The target is a STAS domain-containing protein from Succinimonas.

Target sequence: MDITITENDTHTLMAVSGRIDAITSPDLDAKFNEYHENARKKAAKLPVVLDLSQAEYISSAGLRSVLKMAKTCNAEKNRLLICGIQPLVYEVFRISGFVSILTIVNTREDALAML

Starting binder, a minibinder of 88 residues: SDEEEFRKAMRDVMRKVQDAKKGGGDKEDVKEALRKLRKLIQRFLQKFLEGEDDEESDRLIDFIFDNLDAFFELFSSYDDLREILDDD

Modelled complex:
């Protein structure tokens, strides 16, 4: 699993590739927490776009990590947008009920248009 | 308790899916049980998102996610279940 974080004037892009499971989700948690602490120090509360277009698989542990990210953003009144979810991964989000409680859009371009 | 409510709903779904696999169950009973379970999950997730950070809230979420793998396995083992949720 690889994670990249790119900051610009309008948003923070967090792109995840590979499998998000019980083995890798701690790395996702750690990377987001590092970003979040740095952003708080800068008082820079830009929307976060989580791009899952290269994420091939997500387990219940991965869903938990995404939910925790959403809670952190919600507590700061900061937006989290999730995009690019592959069809099989999207089914996991849909079945678990995540689609109705998160901001999920089809593409990165759609997410950026909502900013 | 919310844990007991979730466990009861999960057991109900598992029992009804097992009955349907054996040819003795009613698919509409399975559909209703799944809708109830999914609604409980959504309610608990929403409460977690809106609530304050505390260890009891974290423990409830951990308990739900520890049991979600069984829920996902139900959907992988019963293709008709995926159609049930398409309208949501």
């Amino acid at each position: 699993m690889d994670i990249t974080i790119t900051e610009n004037d309008t948003h923070t892009l967090m792109a995840v590739s590979g499998r998000i499971d019980a083995i890798t989700s701690p790395d996702l948690d750690a990377k987001f927490n590092e970003y979040h602490e740095n952003a708080r120090k800068k008082a820079a509360k830009l929307p976060v776009v989580l791009d899952l277009s290269q994420a091939e698989y997500i387990s219940s542990a991965g869903l938990r990590s995404v939910l925790k990210m959403a809670k952190t953003c919600n507590a700061e009144k900061n937006r989290l947008l999730i995009c690019g979810i592959q069809p099989l991964v999207y089914e996991v989000f849909r079945i678990s009920g995540f689609v109705s409680i998160l901001t999920i859009v089809n593409t990165r371009e759609d997410a950026l248009a909502m900013l | 308790s919310d844990e007991e409510e979730f466990r009861k709903a999960m057991r109900d779904v598992m029992r009804k899916v097992q009955d349907a696999k054996k040819g003795g169950g009613d698919k509409e009973d399975v559909k209703e049980a799944l809708r109830k379970l999914r609604k409980l999950i959504q309610r608990f997730l929403q409460k977690f998102l809106e609530g304050e950070d505390d260890e009891e809230s974290d423990r409830l979420i951990d308990f739900i996610f520890d049991n979600l793998d069984a829920f996902f396995e139900l959907f992988s083992s019963y293709d008709d279940l995926r159609e049930i949720l398409d309208d949501d």

Every structure and every effect on binding described here was computed; none was measured.

## Trial 1: D86A

Asp86 sits in the binder's fourth helix, where its carboxylate forms a salt bridge with the target's Arg94. The swap to Ala removes the charge and most of the side chain.

The trial is predicted to leave binding about where it was, so the starting design remains the running best. Ala86 only grazes Arg94, and the salt bridge is gone. A likely reading is that this ion pair, probably exposed to water, adds little net stability.

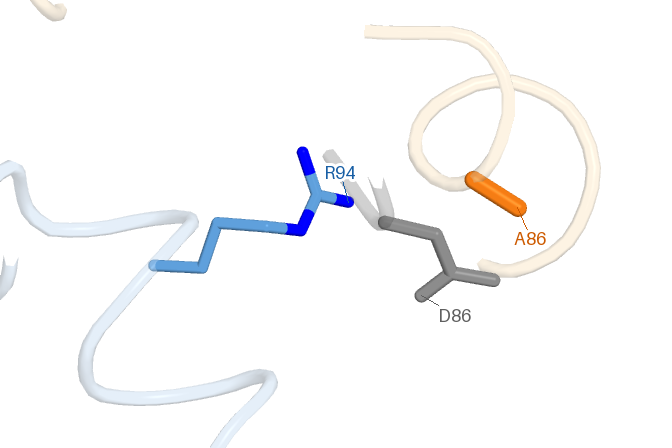
D86A, with the old side chain gray, the new one orange and the target's Arg94 blue; the old binder is laid onto the new pose. These views use one predicted model apiece and draw its polar contacts as dashes; the description keeps to bonds found in a majority of the models.

## Trial 2: F48W and L49I

These neighbors lie in the second helix. Phe48 rests on the target's Leu67 and Lys71, and its backbone hydrogen-bonds to Lys71. Leu49 contacts Leu67, Ala70, Lys71 and Ile101, while its backbone hydrogen-bonds to Asn74. F48W enlarges the aromatic ring; L49I changes the shape of an aliphatic side chain without changing its size.

In silico, the pair neither outperforms nor underperforms the running best, which stays unchanged. Trp48 adds contact with Lys68, whereas Ile49 keeps Ala70, gains Asn74 and gives up Leu67, Lys71 and Ile101. Both backbone hydrogen bonds survive. The gains and losses may simply offset each other.

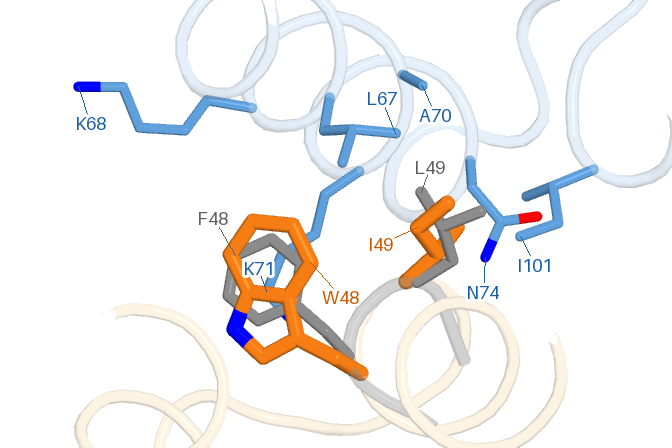
F48W and L49I beside the target's Leu67, Lys68, Ala70, Lys71, Asn74 and Ile101.

## Trial 3: L45K and F72I

Leu45, in the second helix, packs against the target's Leu67, Phe98 and Ile101. Phe72, in the third, covers Ser60, Leu63 and Val92. L45K puts a positive charge in the first of these greasy settings; F72I trades an aromatic ring for a smaller aliphatic group in the second.

The double swap is predicted to destabilize the complex, and neither change is kept. The model no longer places the binder reliably, so no new contacts can be read. The cost of burying a lysine's charge among hydrophobic residues is a plausible cause, but the loss of the Phe72 ring may contribute, and the trial can't separate them.

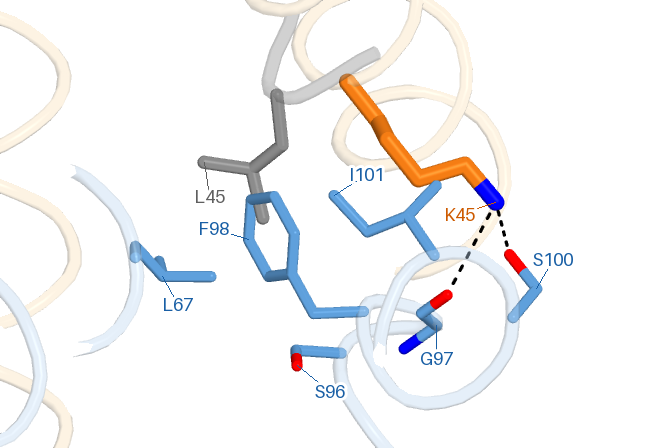
L45K near the target's Leu67, Ser96, Gly97, Phe98, Ser100 and Ile101.

## Trial 4: F72Y

Position 72 returns alone, again starting from Phe and its contacts with the target's Ser60, Leu63 and Val92. F72Y keeps the ring and adds a hydroxyl.

The computed effect is close to nil, and Phe72 stays in the running best. Tyr72 holds on to Val92 but loses Ser60 and Leu63, while the binder's Asp62 makes additional contact with Arg64. The retained aromatic ring may explain why the swap is tolerated, even with fewer direct contacts.

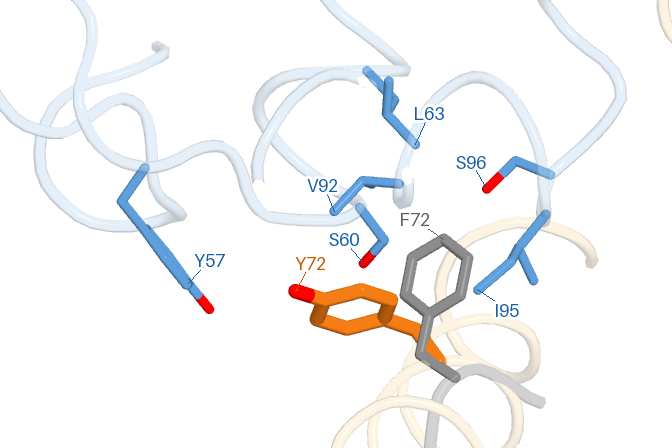
F72Y with the target's Tyr57, Ser60, Leu63, Val92, Ile95 and Ser96.

## Trial 5: V13F and F75V

Val13 belongs to the first helix and has no steady contact with the target. Phe75, in the third helix, packs on the target's Ile95. V13F adds bulk away from the interface, and F75V removes bulk within it.

This pair is expected to bind about as well as the running best, which is left as it was. Phe13 still makes no steady contact, and Val75 still reaches Ile95. A smaller hydrophobic side chain seems sufficient at 75, although the two swaps weren't tested apart.

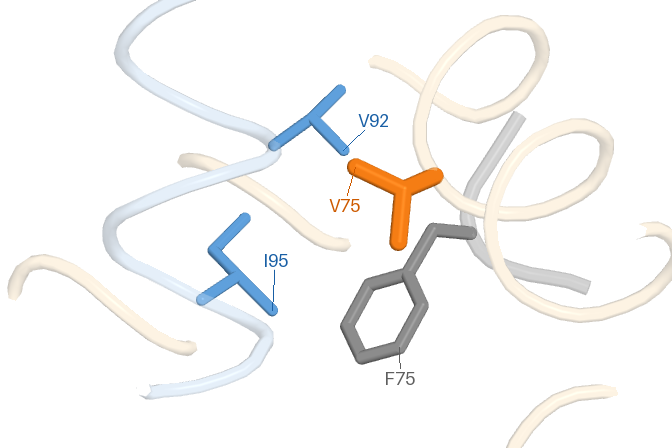
F75V against the target's Val92 and Ile95.

## Trial 6: L45I and F71L

Leu45 packs on the target's Leu67, Phe98 and Ile101; Phe71, in the third helix, packs on Ile95. L45I preserves size and greasiness, and F71L replaces a ring with a branched aliphatic chain.

No meaningful change in binding is predicted, and the running best stands. Ile45 keeps all three of its predecessor's contacts, and Leu71 keeps Ile95. Elsewhere, the binder's Asp69 now hydrogen-bonds to the backbone of Ser60, while Leu49 loses Ile101 and Leu85 loses Ile95. Preserved hydrophobic character at both positions probably accounts for the small effect.

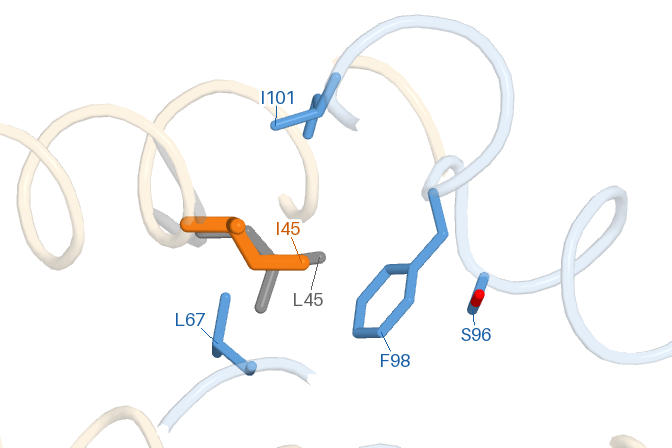
L45I facing the target's Leu67, Ser96, Phe98 and Ile101.

## Trial 7: L49A and D69N

Leu49 spans the target's Leu67, Ala70, Lys71 and Ile101. Asp69, in the third helix, hydrogen-bonds to Ser60. L49A cuts the first side chain back to a methyl group, while D69N replaces a carboxylate with a neutral amide of similar size.

The combination is computed to be strongly unfavorable, and the running best is retained. The binder's placement becomes too uncertain to describe its contacts. Losing much of the hydrophobic surface at 49 is a reasonable suspect, but D69N changes a polar contact at the same time, so the blame can't be assigned.

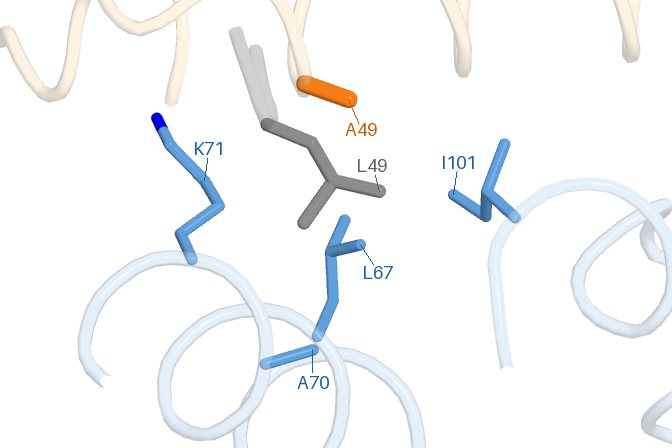
L49A at the target's Leu67, Ala70, Lys71 and Ile101.

## Trial 8: E50R and F71A

Glu50, near the end of the second helix, only brushes the target's Asn74. Phe71 packs on Ile95. E50R reverses a charge, and F71A strips away a ring.

Together they are predicted to bind worse, and neither is carried forward. Arg50 touches Asn74 as lightly as Glu50 did, but Ala71 has no steady contact at all. Gln42 also loses Gly97, Phe65 loses Leu67, and the backbone hydrogen bond from Phe48 to Lys71 disappears. Alanine is probably too small to cover Ile95, though the charge reversal may also matter.

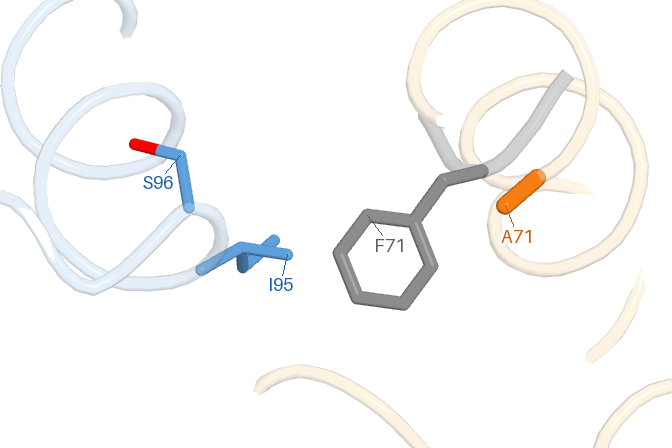
F71A near the target's Ile95 and Ser96.

## Trial 9: R82S

Arg82, in the fourth helix, has no steady contact with the target. R82S exchanges a long, charged side chain for a short, polar one.

The binder is expected to be neither stronger nor weaker, and Arg82 remains. A new hydrogen bond does form, from the backbone of Ser82 to the target's Arg94. The contacts don't explain why this brings no predicted benefit.

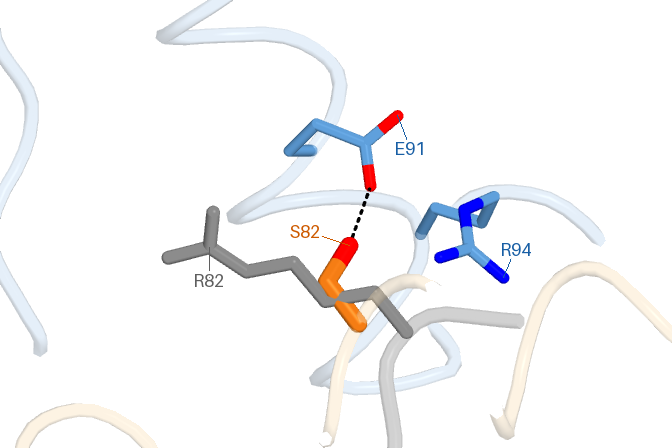
R82S by the target's Glu91 and Arg94.

## Trial 10: R38F and R82N

Arg38, in the second helix, lightly touches the target's Arg94, Ile95 and Gly97. Arg82 still lacks a steady contact. R38F exchanges charge for an aromatic ring; R82N exchanges it for a neutral amide.

The modelled affinity hardly moves, and both arginines stay. Phe38 only skims Ile95, while Asn82 hydrogen-bonds to Arg94. Against that, Gln42 loses Gly97, Phe72 loses Ser60, and Leu85 loses its backbone hydrogen bond to Arg94. The new polar contact may be offset by these losses.

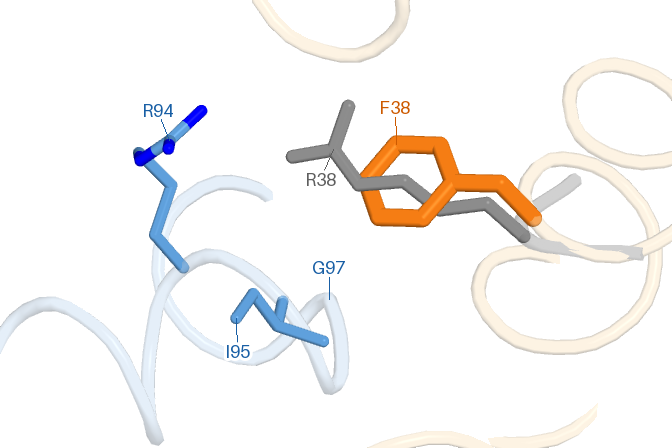
R38F beside the target's Arg94, Ile95 and Gly97.

## Trial 11: F65Y and R82Y

Phe65, in the third helix, packs against the target's Ser60, Leu63, Arg64, Leu67 and Phe98. F65Y adds a hydroxyl to that ring, while R82Y places an aromatic residue where Arg82 makes no steady contact.

The pair underperforms the running best in silico and is set aside. Tyr65 keeps four contacts but loses Leu67; Tyr82 merely grazes Glu91 and Ile95. One possibility is that the added hydroxyl is costly in a largely hydrophobic setting, but the change at 82 leaves this uncertain.

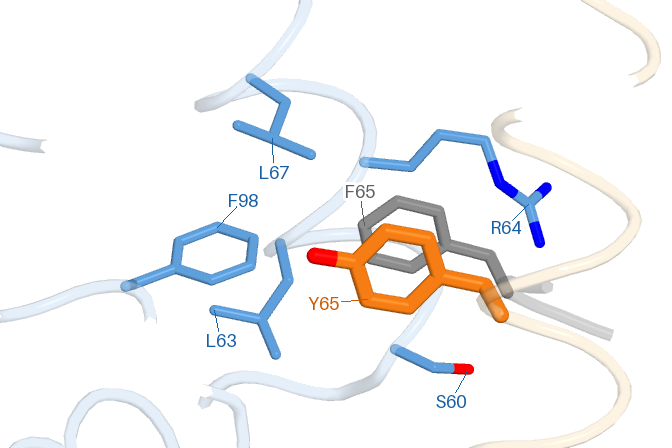
F65Y among the target's Ser60, Leu63, Arg64, Leu67 and Phe98.

## Trial 12: Q42E and L49I

Gln42, in the second helix, packs on the target's Gly97 and hydrogen-bonds to Ser100. Leu49 covers Leu67, Ala70, Lys71 and Ile101. Q42E turns a neutral amide into a carboxylate of nearly the same size, and L49I again swaps one aliphatic shape for another.

This pair is predicted to stabilize the complex by a large margin, so both swaps enter the running best. Glu42 keeps Gly97 and the hydrogen bond to Ser100 while also packing on Ser100 and Ile101. Ile49 retains Leu67 and Ala70, gains Asn74, and keeps its backbone hydrogen bond there. A negatively charged partner may strengthen the hydrogen bond to Ser100. L49I gave no gain alongside F48W, but the share due to each swap here remains unknown.

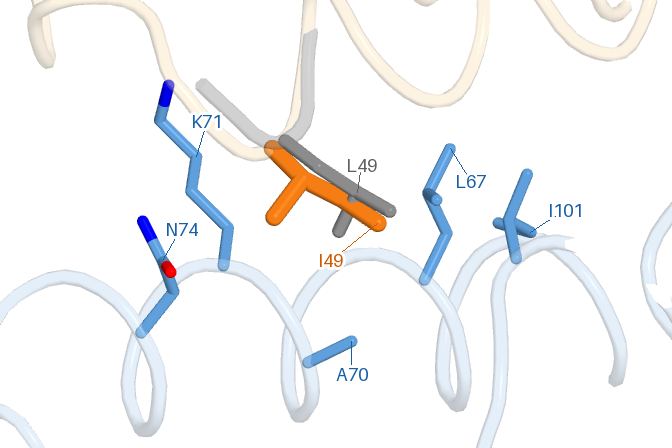
L49I with the target's Leu67, Ala70, Lys71, Asn74 and Ile101.

## Trial 13: Q46L and E52P

Gln46, in the second helix, hardly meets the target's Ile101. Glu52 lies in the following loop, where its backbone hydrogen-bonds to Lys71. Q46L makes the first side chain hydrophobic; E52P puts a rigid proline in the loop.

The result is computed to be favorable, and both changes join the running best. Leu46 now packs on Ile101, and Pro52 keeps the backbone hydrogen bond to Lys71. Matching a greasy side chain to Ile101 is a likely contributor, while proline may help by stiffening the loop. Their effects aren't separated.

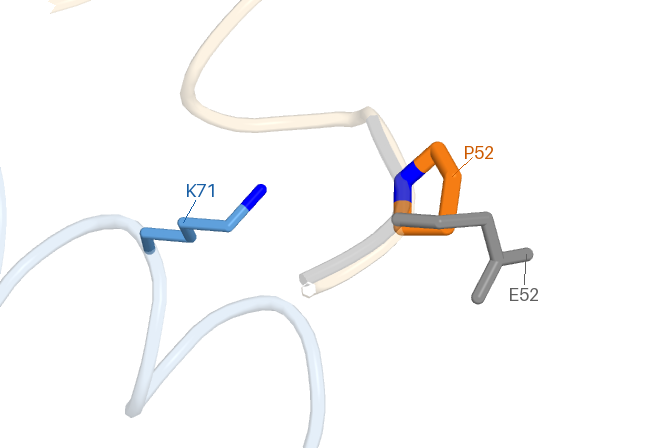
E52P at the target's Lys71.

## Trial 14: G51I and S57N

Gly51, in the same loop, hydrogen-bonds through its backbone to the target's Lys71. Ser57, in the third helix, barely meets that lysine. G51I adds a bulky branched side chain, and S57N a larger polar one.

The double swap is expected to be a weaker binder, so Gly51 and Ser57 remain. Ile51 preserves its own backbone hydrogen bond, but Pro52 loses the one beside it. Asn57 has no steady contact, Glu42 loses Ile101, and Phe48 loses Lys68. Bulk at 51 may disturb the loop, though S57N could share responsibility.

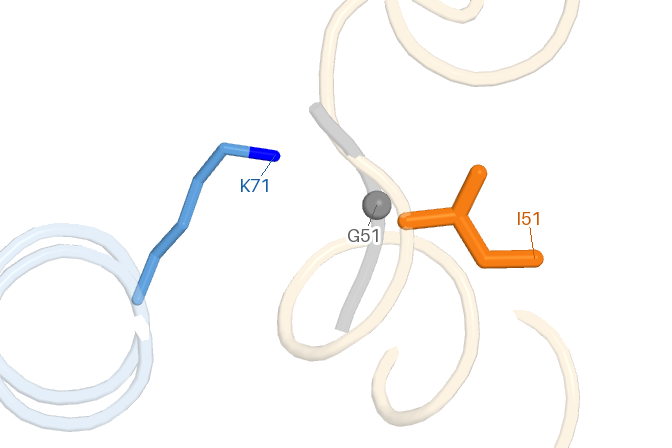
G51I next to the target's Lys71.

## Trial 15: L68F

Leu68, in the third helix, packs on the target's Ser96. L68F offers a larger, aromatic surface at the same place.

Predicted binding is essentially level with the running best, and Leu68 is kept. Phe68 holds Ser96 and adds Phe98, but Glu42 loses Gly97, Phe65 loses Phe98, and Phe72 loses Ser60. The extra bulk appears to gain one contact at the expense of others.

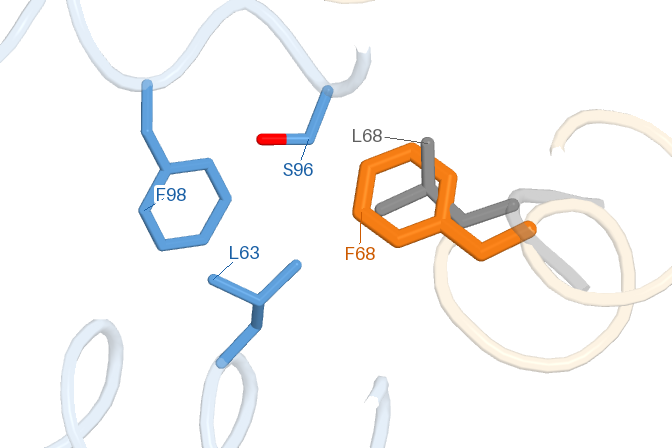
L68F near the target's Leu63, Ser96 and Phe98.

## Trial 16: R38K and F48Y

Arg38 lightly touches the target's Arg94, Ile95 and Gly97. Phe48 packs on Leu67, Lys68 and Lys71, with its backbone hydrogen-bonded to Lys71. R38K keeps the positive charge, and F48Y keeps the ring while adding a hydroxyl.

Taken together, the swaps are predicted to make little difference, and neither is adopted. Lys38 hydrogen-bonds to the backbone of Arg94 but also brings like charge close to that residue. Tyr48 loses Lys68 while keeping its other contacts. The new hydrogen bond may be balanced by charge repulsion.

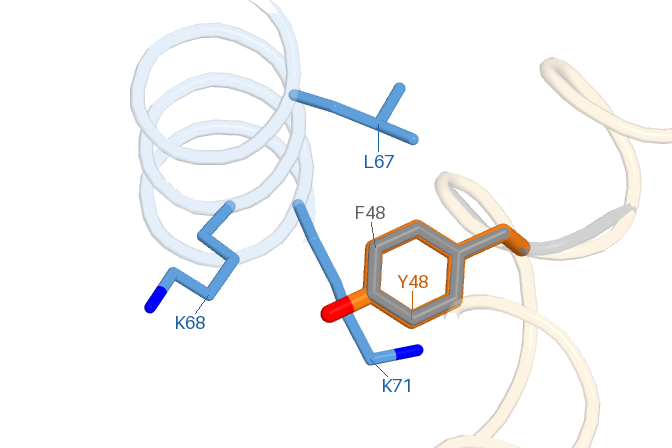
F48Y against the target's Leu67, Lys68 and Lys71.

## Trial 17: L85Y

Leu85, in the fourth helix, packs on the target's Arg94 and Ile95. L85Y substitutes an aromatic ring bearing a hydroxyl.

The swap is predicted to bind better than the running best and is carried forward. Tyr85 retains both packing contacts, and its side chain hydrogen-bonds to the backbone of Ile95. Leu45 also gains Gly97, though Glu42 loses Gly97 and Phe72 loses Ser60. Since this is a single swap, the improvement belongs to it; the likely reason is that tyrosine combines hydrophobic contact with a hydrogen bond that leucine can't make.

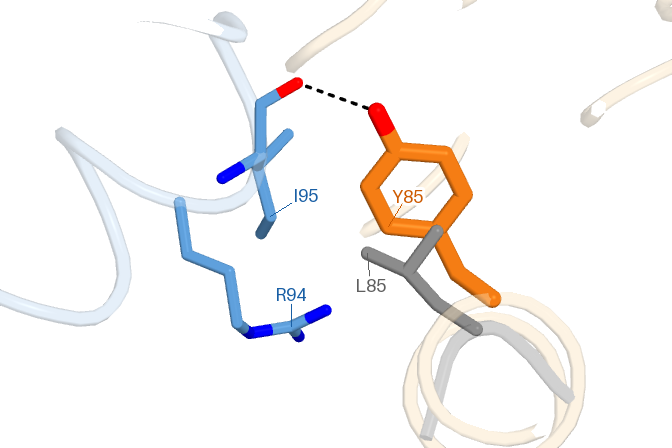
L85Y beside the target's Arg94 and Ile95.

## What this target wants from a binder

The last running best is the best design overall. It carries Q42E, Q46L, L49I, E52P and L85Y, and is predicted to bind far better than the starting design.

Final binder: SDEEEFRKAMRDVMRKVQDAKKGGGDKEDVKEALRKLRKLIERFLLKFIEGPDDEESDRLIDFIFDNLDAFFELFSSYDDLREIYDDD

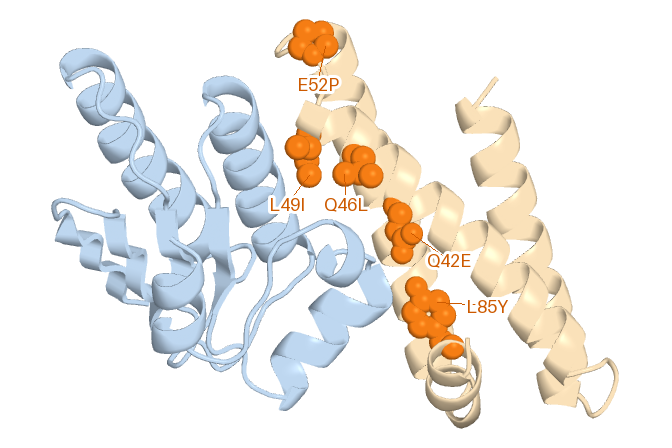
The whole final complex, with the target pale blue, the binder pale orange and the side chains that differ from the start shown as orange spheres.

The predictions favor a hydrophobic core from the binder's second and third helices, bordered by a few well-placed polar contacts. At 45, Leu or Ile suits the target's Leu67, Phe98 and Ile101; Lys is best avoided, although its trial also changed 72. At 49, Leu and Ile both look workable, while Ala is suspect, with some doubt because D69N came with it. Leu46 extends the greasy surface over Ile101, in a favorable pair with Pro52.

Aromatic residues fit 48, where Phe, Trp and Tyr all appear acceptable. Phe65 is the safer choice over Tyr, and position 72 tolerates either. Around the target's Ile95, Leu can stand in for Phe at 71 and Val for Phe at 75, but Ala at 71 looks too small. Each of these readings except the one at 72 rests on paired swaps.

For polar contacts, Glu42 facing Ser100 belongs to the pair with the largest predicted gain, though Ile49 shares the credit. Tyr85 has the clearest support: its ring packs on Arg94 and Ile95 while its side chain hydrogen-bonds to the Ile95 backbone. By contrast, the salt bridge from Asp86 to Arg94 looked dispensable in the starting design, and new polar contacts from position 82 brought no predicted gain.

In the loop that meets Lys71, the predictions favor keeping Gly51 beside Pro52 and avoiding bulk at 51, with the caution that S57N accompanied that test. More broadly, they favor filling hydrophobic contacts without burying charge, and adding a hydrogen bond where the packing can be kept.